A nanobody against the ATP synthase epsilon chain

The binder covered a face of the Sulfurimonas denitrificans ATP synthase epsilon chain made of strands and nearby loops, where hydrophobic side chains lay among charged ones.

Target sequence: MSKLKLEILTPNGVIYNGEALSVTLPGEEGEFGVLAEHSSLITLLEAGVIDIEKEDKSVESVLINWGVVEVDEKKVIVLVEGAVAIRGDSESAVAKALNDAKELIESIKDNNPAIATVTARLESAAQNLL

Starting nanobody: EVQLVESGGGLVQAGGSLRLFCAASGFTSEVLKESWLRQAPGKRREWVALIISNGQILYADSVKDRFTISRDNAKNTVSLQMNSLKPEDTAIYFCARFPEVGGIYLGPSGAYWGQGTQVTVSS

Structure prediction before any mutation:
Amino acid sequence: MSKLKLEILTPNGVIYNGEALSVTLPGEEGEFGVLAEHSSLITLLEAGVIDIEKEDKSVESVLINWGVVEVDEKKVIVLVEGAVAIRGDSESAVAKALNDAKELIESIKDNNPAIATVTARLESAAQNLL
Amino acid sequence: EVQLVESGGGLVQAGGSLRLFCAASGFTSEVLKESWLRQAPGKRREWVALIISNGQILYADSVKDRFTISRDNAKNTVSLQMNSLKPEDTAIYFCARFPEVGGIYLGPSGAYWGQGTQVTVSS
Repeated sequence: MSKLKLEILTPNGVIYNGEALSVTLPGEEGEFGVLAEHSSLITLLEAGVIDIEKEDKSVESVLINWGVVEVDEKKVIVLVEGAVAIRGDSESAVAKALNDAKELIESIKDNNPAIATVTARLESAAQNLL
Repeated sequence: EVQLVESGGGLVQAGGSLRLFCAASGFTSEVLKESWLRQAPGKRREWVALIISNGQILYADSVKDRFTISRDNAKNTVSLQMNSLKPEDTAIYFCARFPEVGGIYLGPSGAYWGQGTQVTVSS
């Protein structure tokens, strides 16, 4: 079972640093996936959601506003301006994540088609935790 | 010993220009990414400009067409030309470097950071 190393970085800290089975990224031409032993790739990311499939098959989602991904054979490094993890283990953690996400969504241009998708995913994640 | 030193900050009037410099020493491997960030009082740190591994350059929307990042490999420096400055550009400006993908990363952000240089834009 091949795993990739994934880092997701912002100017204010690390959002994710660990292993994953796959990661799905919001590229300029649409969502795309990265698996272990992928060929080298450097591309831009638009506002959207990064989905991280972990070894236990659970999926962690991270909302981003814009950034870049660099992929080599062993590692995926994602540099984004802003990010919010879409998860929580309590009502207060979910409420904080929702507020942080609303602030990040406001920084995304109004004509970005990802806003509706991101909002729907955020609402679904919050509902599943309640 | 790895060091990043920012310089060129100061007080400037709105509409003016300023050029920042980032000098680096002690890096032993190829640097893949170089960036400028800024932090205004009471605000979170934000990306301003980034040179990525393939040479592409990204700018934050708020500075696009006003700021220019450039690299001088002979002098091992990165600079940020800032034109048409606005009061909202007032911040401490930092340079950062990422030595390589899969190489050594230091600190929580995966980058080396300088101490910063203050830019103040008066109206």

All structures and binding effects were computed, not measured, and may be mistaken. Numbering ran sequentially along each chain, without an antibody scheme. Each mutant was compared with the best design so far, called the parent sequence, which changed only where stated.

The first mutant combined V31→T, K33→F, I52→T and G107→S. Binder K33 had touched target L79 and formed a salt bridge with E70, while binder I52 lay against target I42 and V68. The other sites lacked steady contacts. The score was essentially unchanged. In a shifted pose, F33 met target V68 and L79, and T52 kept only I42, so new hydrophobic packing may have offset the lost contacts.

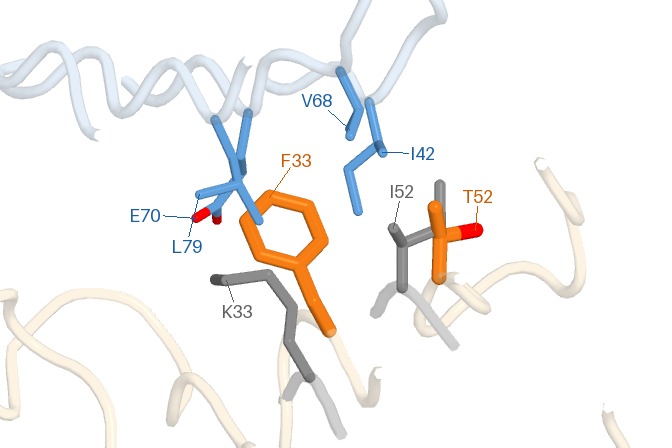
K33→F and I52→T, with old side chains gray, new ones orange, and target I42, V68, E70 and L79 blue. Here and below, any dashes link polar atoms that lie close in one sampled model; a bond that most other predictions lack is treated as absent in the text.

Next came L32→R, K33→V, L106→Y and G107→S, at sites where only K33 had steadily engaged the target. A slight predicted gain made this the parent sequence. The binder shifted, R32 took over the salt bridge to target E70, and Y106 reached target L9 and V14 and hydrogen-bonded to N17. V33 and S107 had no steady partners. No single swap could be credited.

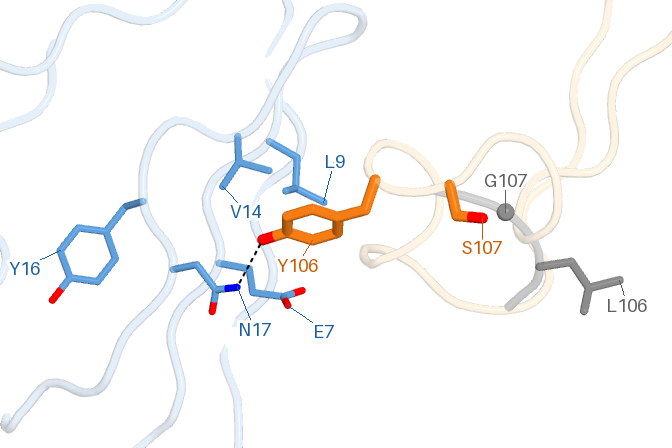
L106→Y and G107→S with target E7, L9, V14, Y16 and N17.

V31→I, I52→L, G102→D and Y105→D followed. Binder I52 had touched target I42, T43, L44 and V68, binder Y105 had covered target L9, T10, P11 and L79, and binder G102 had grazed the surface. The predicted loss was large. No reliable pose emerged, though carboxylates would plausibly suit this hydrophobic patch poorly.

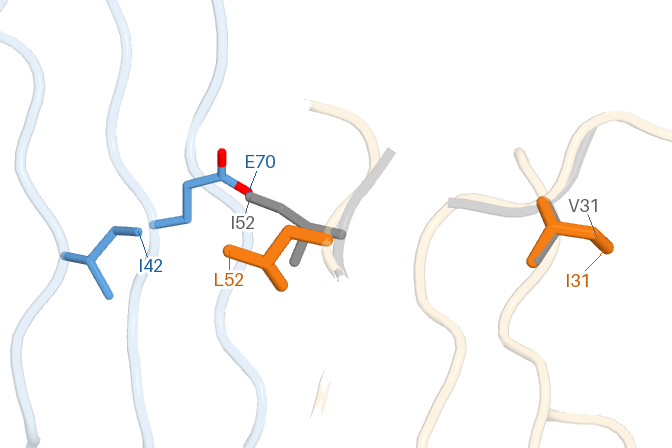
I52→L and V31→I with target I42 and E70.

Y106→I replaced the tyrosine touching target L9, V14 and N17. It scored about level with the parent sequence. Isoleucine settled on target T10, P11 and L79, apparently trading one patch for another.

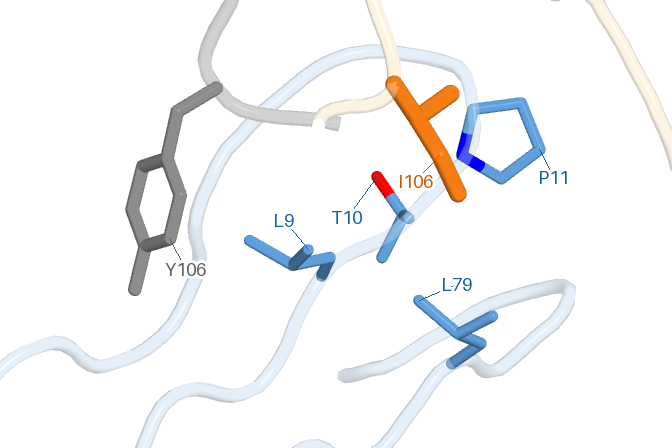
Y106→I with target L9, T10, P11 and L79.

Q56→L changed a CDR2 glutamine that lay on target L44 and hydrogen-bonded to E28. This mutant was inferior by the score. Leucine kept the L44 contact but could not make the hydrogen bond, and the pose moved, separating binder R32 from target E70. The amide may have helped position the loop.

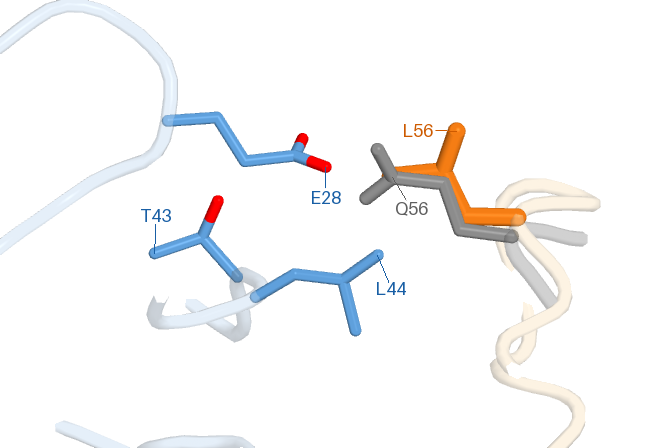
Q56→L with target E28, T43 and L44.

G103→D altered a CDR3 glycine with no lasting target contact. A large predicted loss followed, and the binder could not be placed confidently. Contacts did not explain this, but the loop may have needed glycine's flexibility.

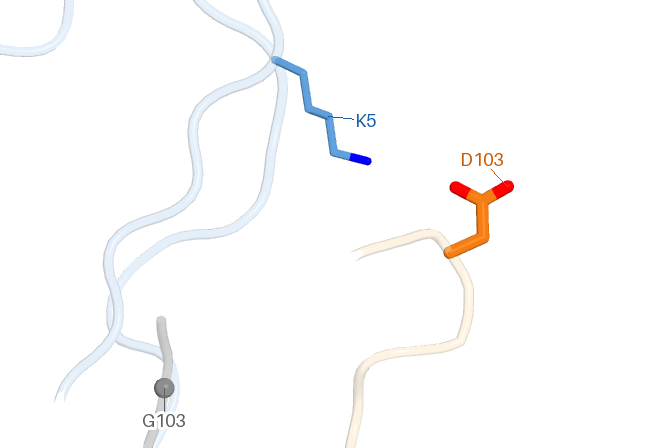
G103→D with target K5.

Another mutant joined V31→I, I52→L, Y105→D and Y106→W, altering the isoleucine beside target V68 and both tyrosines beside target L9. It was inferior by the score. L52 preserved the old contacts, but D105 had no steady partner and W106 only brushed the target, suggesting that lost CDR3 packing contributed.

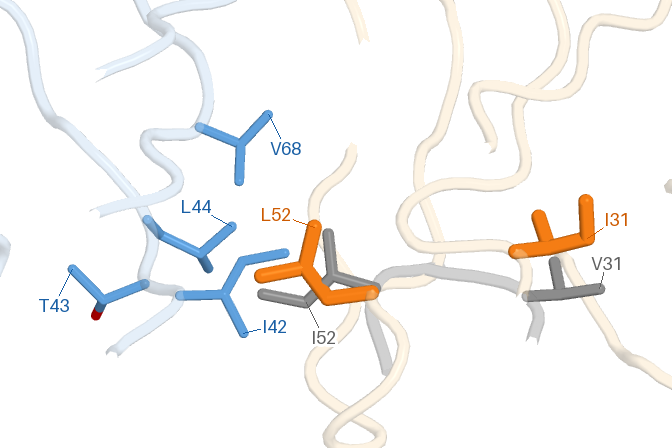
I52→L and V31→I with target I42, T43, L44 and V68.

Y105→D alone removed the ring from target L9, T10, P11 and L79. The result was a predicted loss. Aspartate made no lasting contact and the binder moved, probably because a short, charged group could not replace aromatic packing.

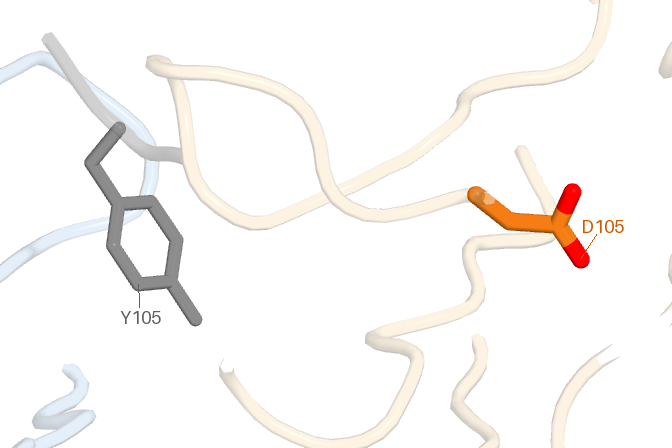
Y105→D in the binder.

L50→E, N54→W, V101→F and Y105→I came together. Binder L50 had grazed target W66, N54 had hydrogen-bonded to the backbone of target I42, V101 had touched target E70, I77 and L79, and Y105 had covered the patch around target P11. The mutant was far inferior by the score. Without a dependable pose, the effects of added charge and bulk remained unclear.

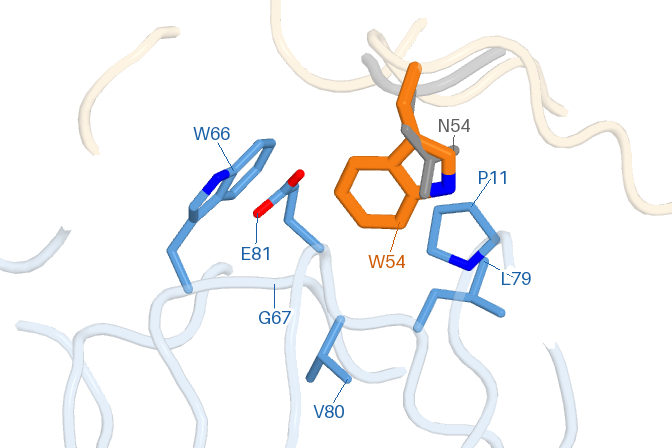
N54→W with target P11, W66, L79 and E81.

Y106→Q revisited the tyrosine on target L9, V14 and N17. It brought a large predicted loss and left the pose uncertain. Since isoleucine had been tolerated, hydrophobic character seemed more important here than hydrogen bonding.

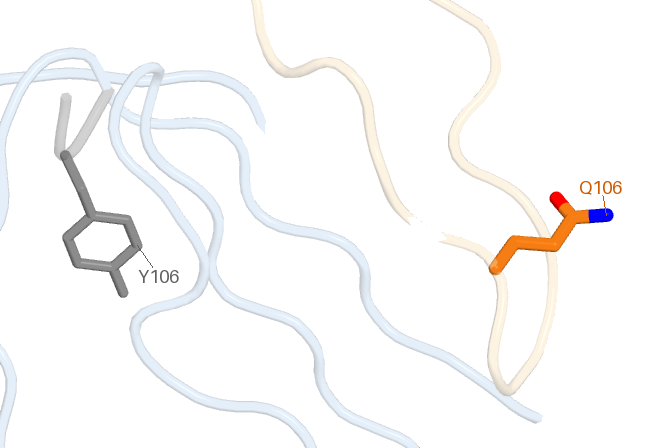
Y106→Q in the binder.

I52→F changed the residue seated among target I42, T43, L44 and V68. The predicted loss was large, with no convincing placement. A rigid ring may have been too bulky for a site where leucine and threonine had kept contact.

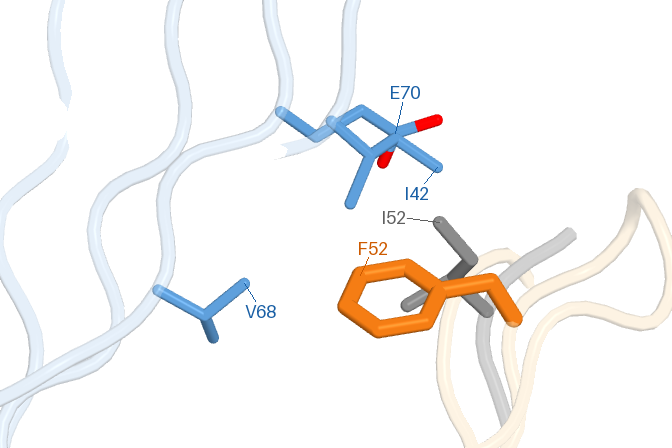
I52→F with target I42, V68 and E70.

The next mutant carried V31→I, I52→T, F98→W and V101→R. Binder V31 and F98 had no steady contacts, whereas I52 sat by target V68 and V101 by target I77. It proved inferior by the score. In a shifted pose, W98 reached target L9, I77 and L79, but T52 retained only target I42 and R101 found no stable partner. The lost packing may have outweighed the new.

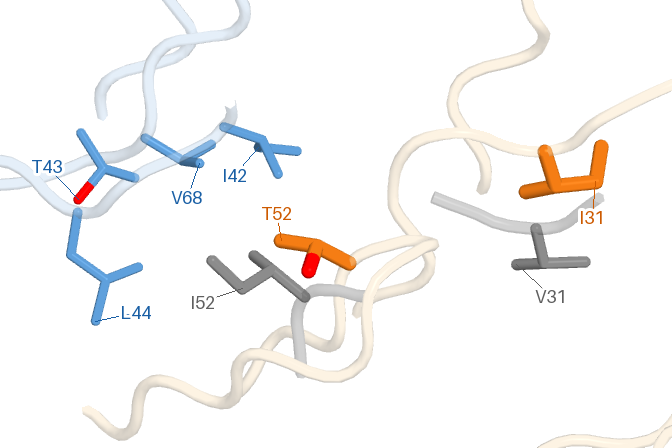
I52→T and V31→I with target I42, T43, L44 and V68.

R32→L exchanged the arginine paired with target E70 for the original leucine. This was a predicted gain and became the parent sequence. L32 nestled against target I42, E70 and L79, suggesting that packing was worth more here than a salt bridge, whose charges must compete with water.

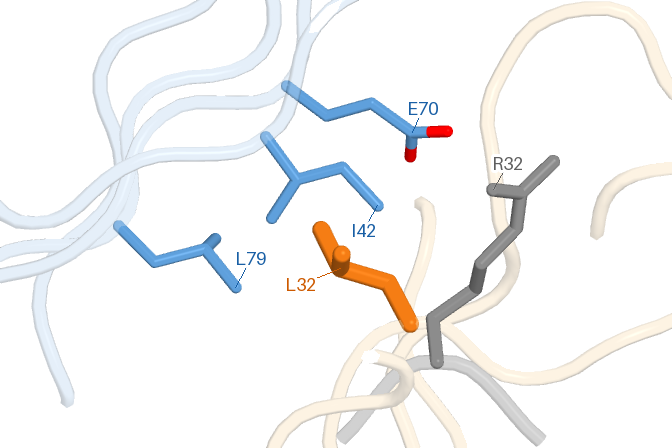
R32→L with target I42, E70 and L79.

V101→D replaced a valine that now touched target E70, D72, K75 and I77, with its backbone hydrogen-bonded to E70. The score hardly moved. D101 only skimmed target K75 and I77, but new backbone hydrogen bonds from binder E100 and G103 to target K75 and E7 may have compensated.

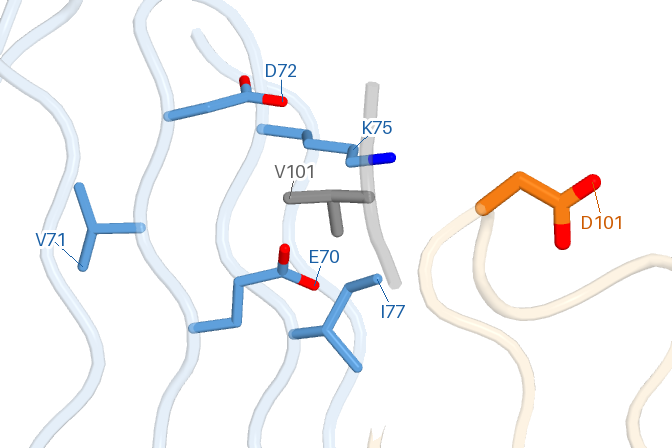
V101→D with target E70, D72, K75 and I77.

P99→L changed a CDR3 proline in faint contact with target I77. The mutant was inferior by the score. Leucine's contact was equally faint, while binder W47 lost its packing against target L79 and V80. Proline's rigidity may have supported the interface indirectly.

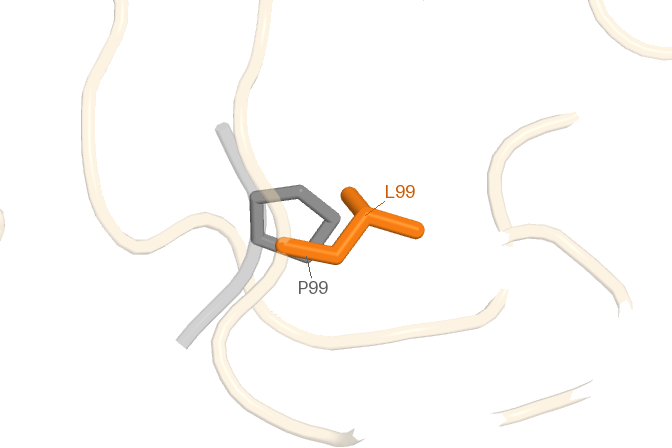
P99→L in the binder.

V33→L lengthened a CDR1 side chain that by then rested on target L79. It gave a predicted loss. Leucine touched the same residue, so the contacts offered no clear explanation.

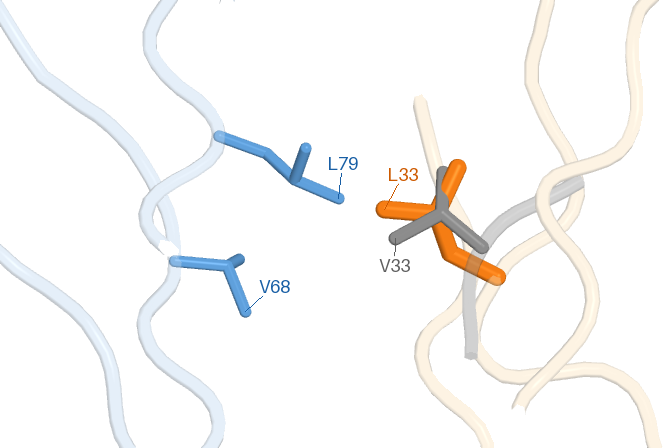
V33→L with target V68 and L79.

V101→H returned to the valine beside target E70, D72, K75 and I77. This mutant was superior by the score and was kept. Histidine preserved the backbone bond and added side-chain hydrogen bonds to target E70 and D72, probably suiting that acidic edge better than valine or aspartate.

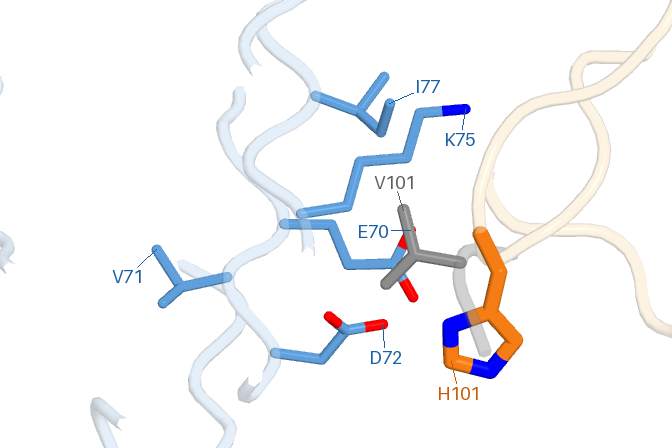
V101→H with target E70, D72, K75 and I77.

That mutant was the best overall, differing from the start by K33→V, V101→H, L106→Y and G107→S. Its predicted gain over the start was large, and its interface was modelled with moderate confidence.

Final sequence: EVQLVESGGGLVQAGGSLRLFCAASGFTSEVLVESWLRQAPGKRREWVALIISNGQILYADSVKDRFTISRDNAKNTVSLQMNSLKPEDTAIYFCARFPEHGGIYYSPSGAYWGQGTQVTVSS

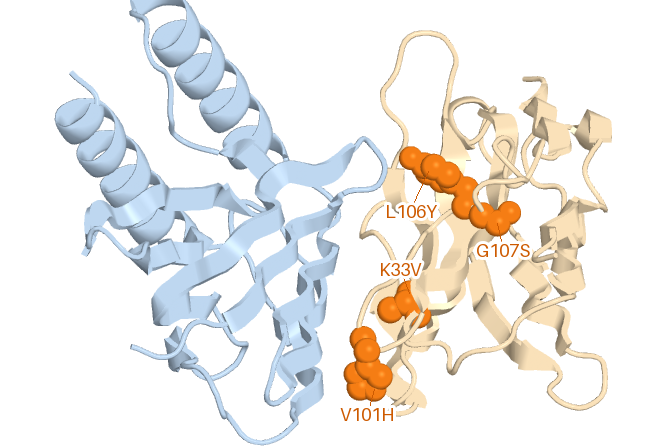
The final complex, with the target pale blue, the binder pale orange and side chains that differ from the start as orange spheres.

The predictions favored hydrophobic cover across the target's strands, with polar partners at the edges. Binder W47 lay over target P11, W66 and L79, binder V33 and F98 also met L79, and binder L58 covered target L44 and W66. Binder D61 formed a salt bridge with target K109.

Single swaps in the binder favored leucine over arginine at 32, compact valine at 33, isoleucine over phenylalanine at 52, a hydrogen-bonding glutamine at 56, and histidine at 101 facing the target's acids. They argued against aspartate at 105 and glutamine at 106, although neither tyrosine there was among the final model's main contacts. They also favored leaving binder P99 and G103 alone, probably because residues that hardly touched the target still shaped the loop that did.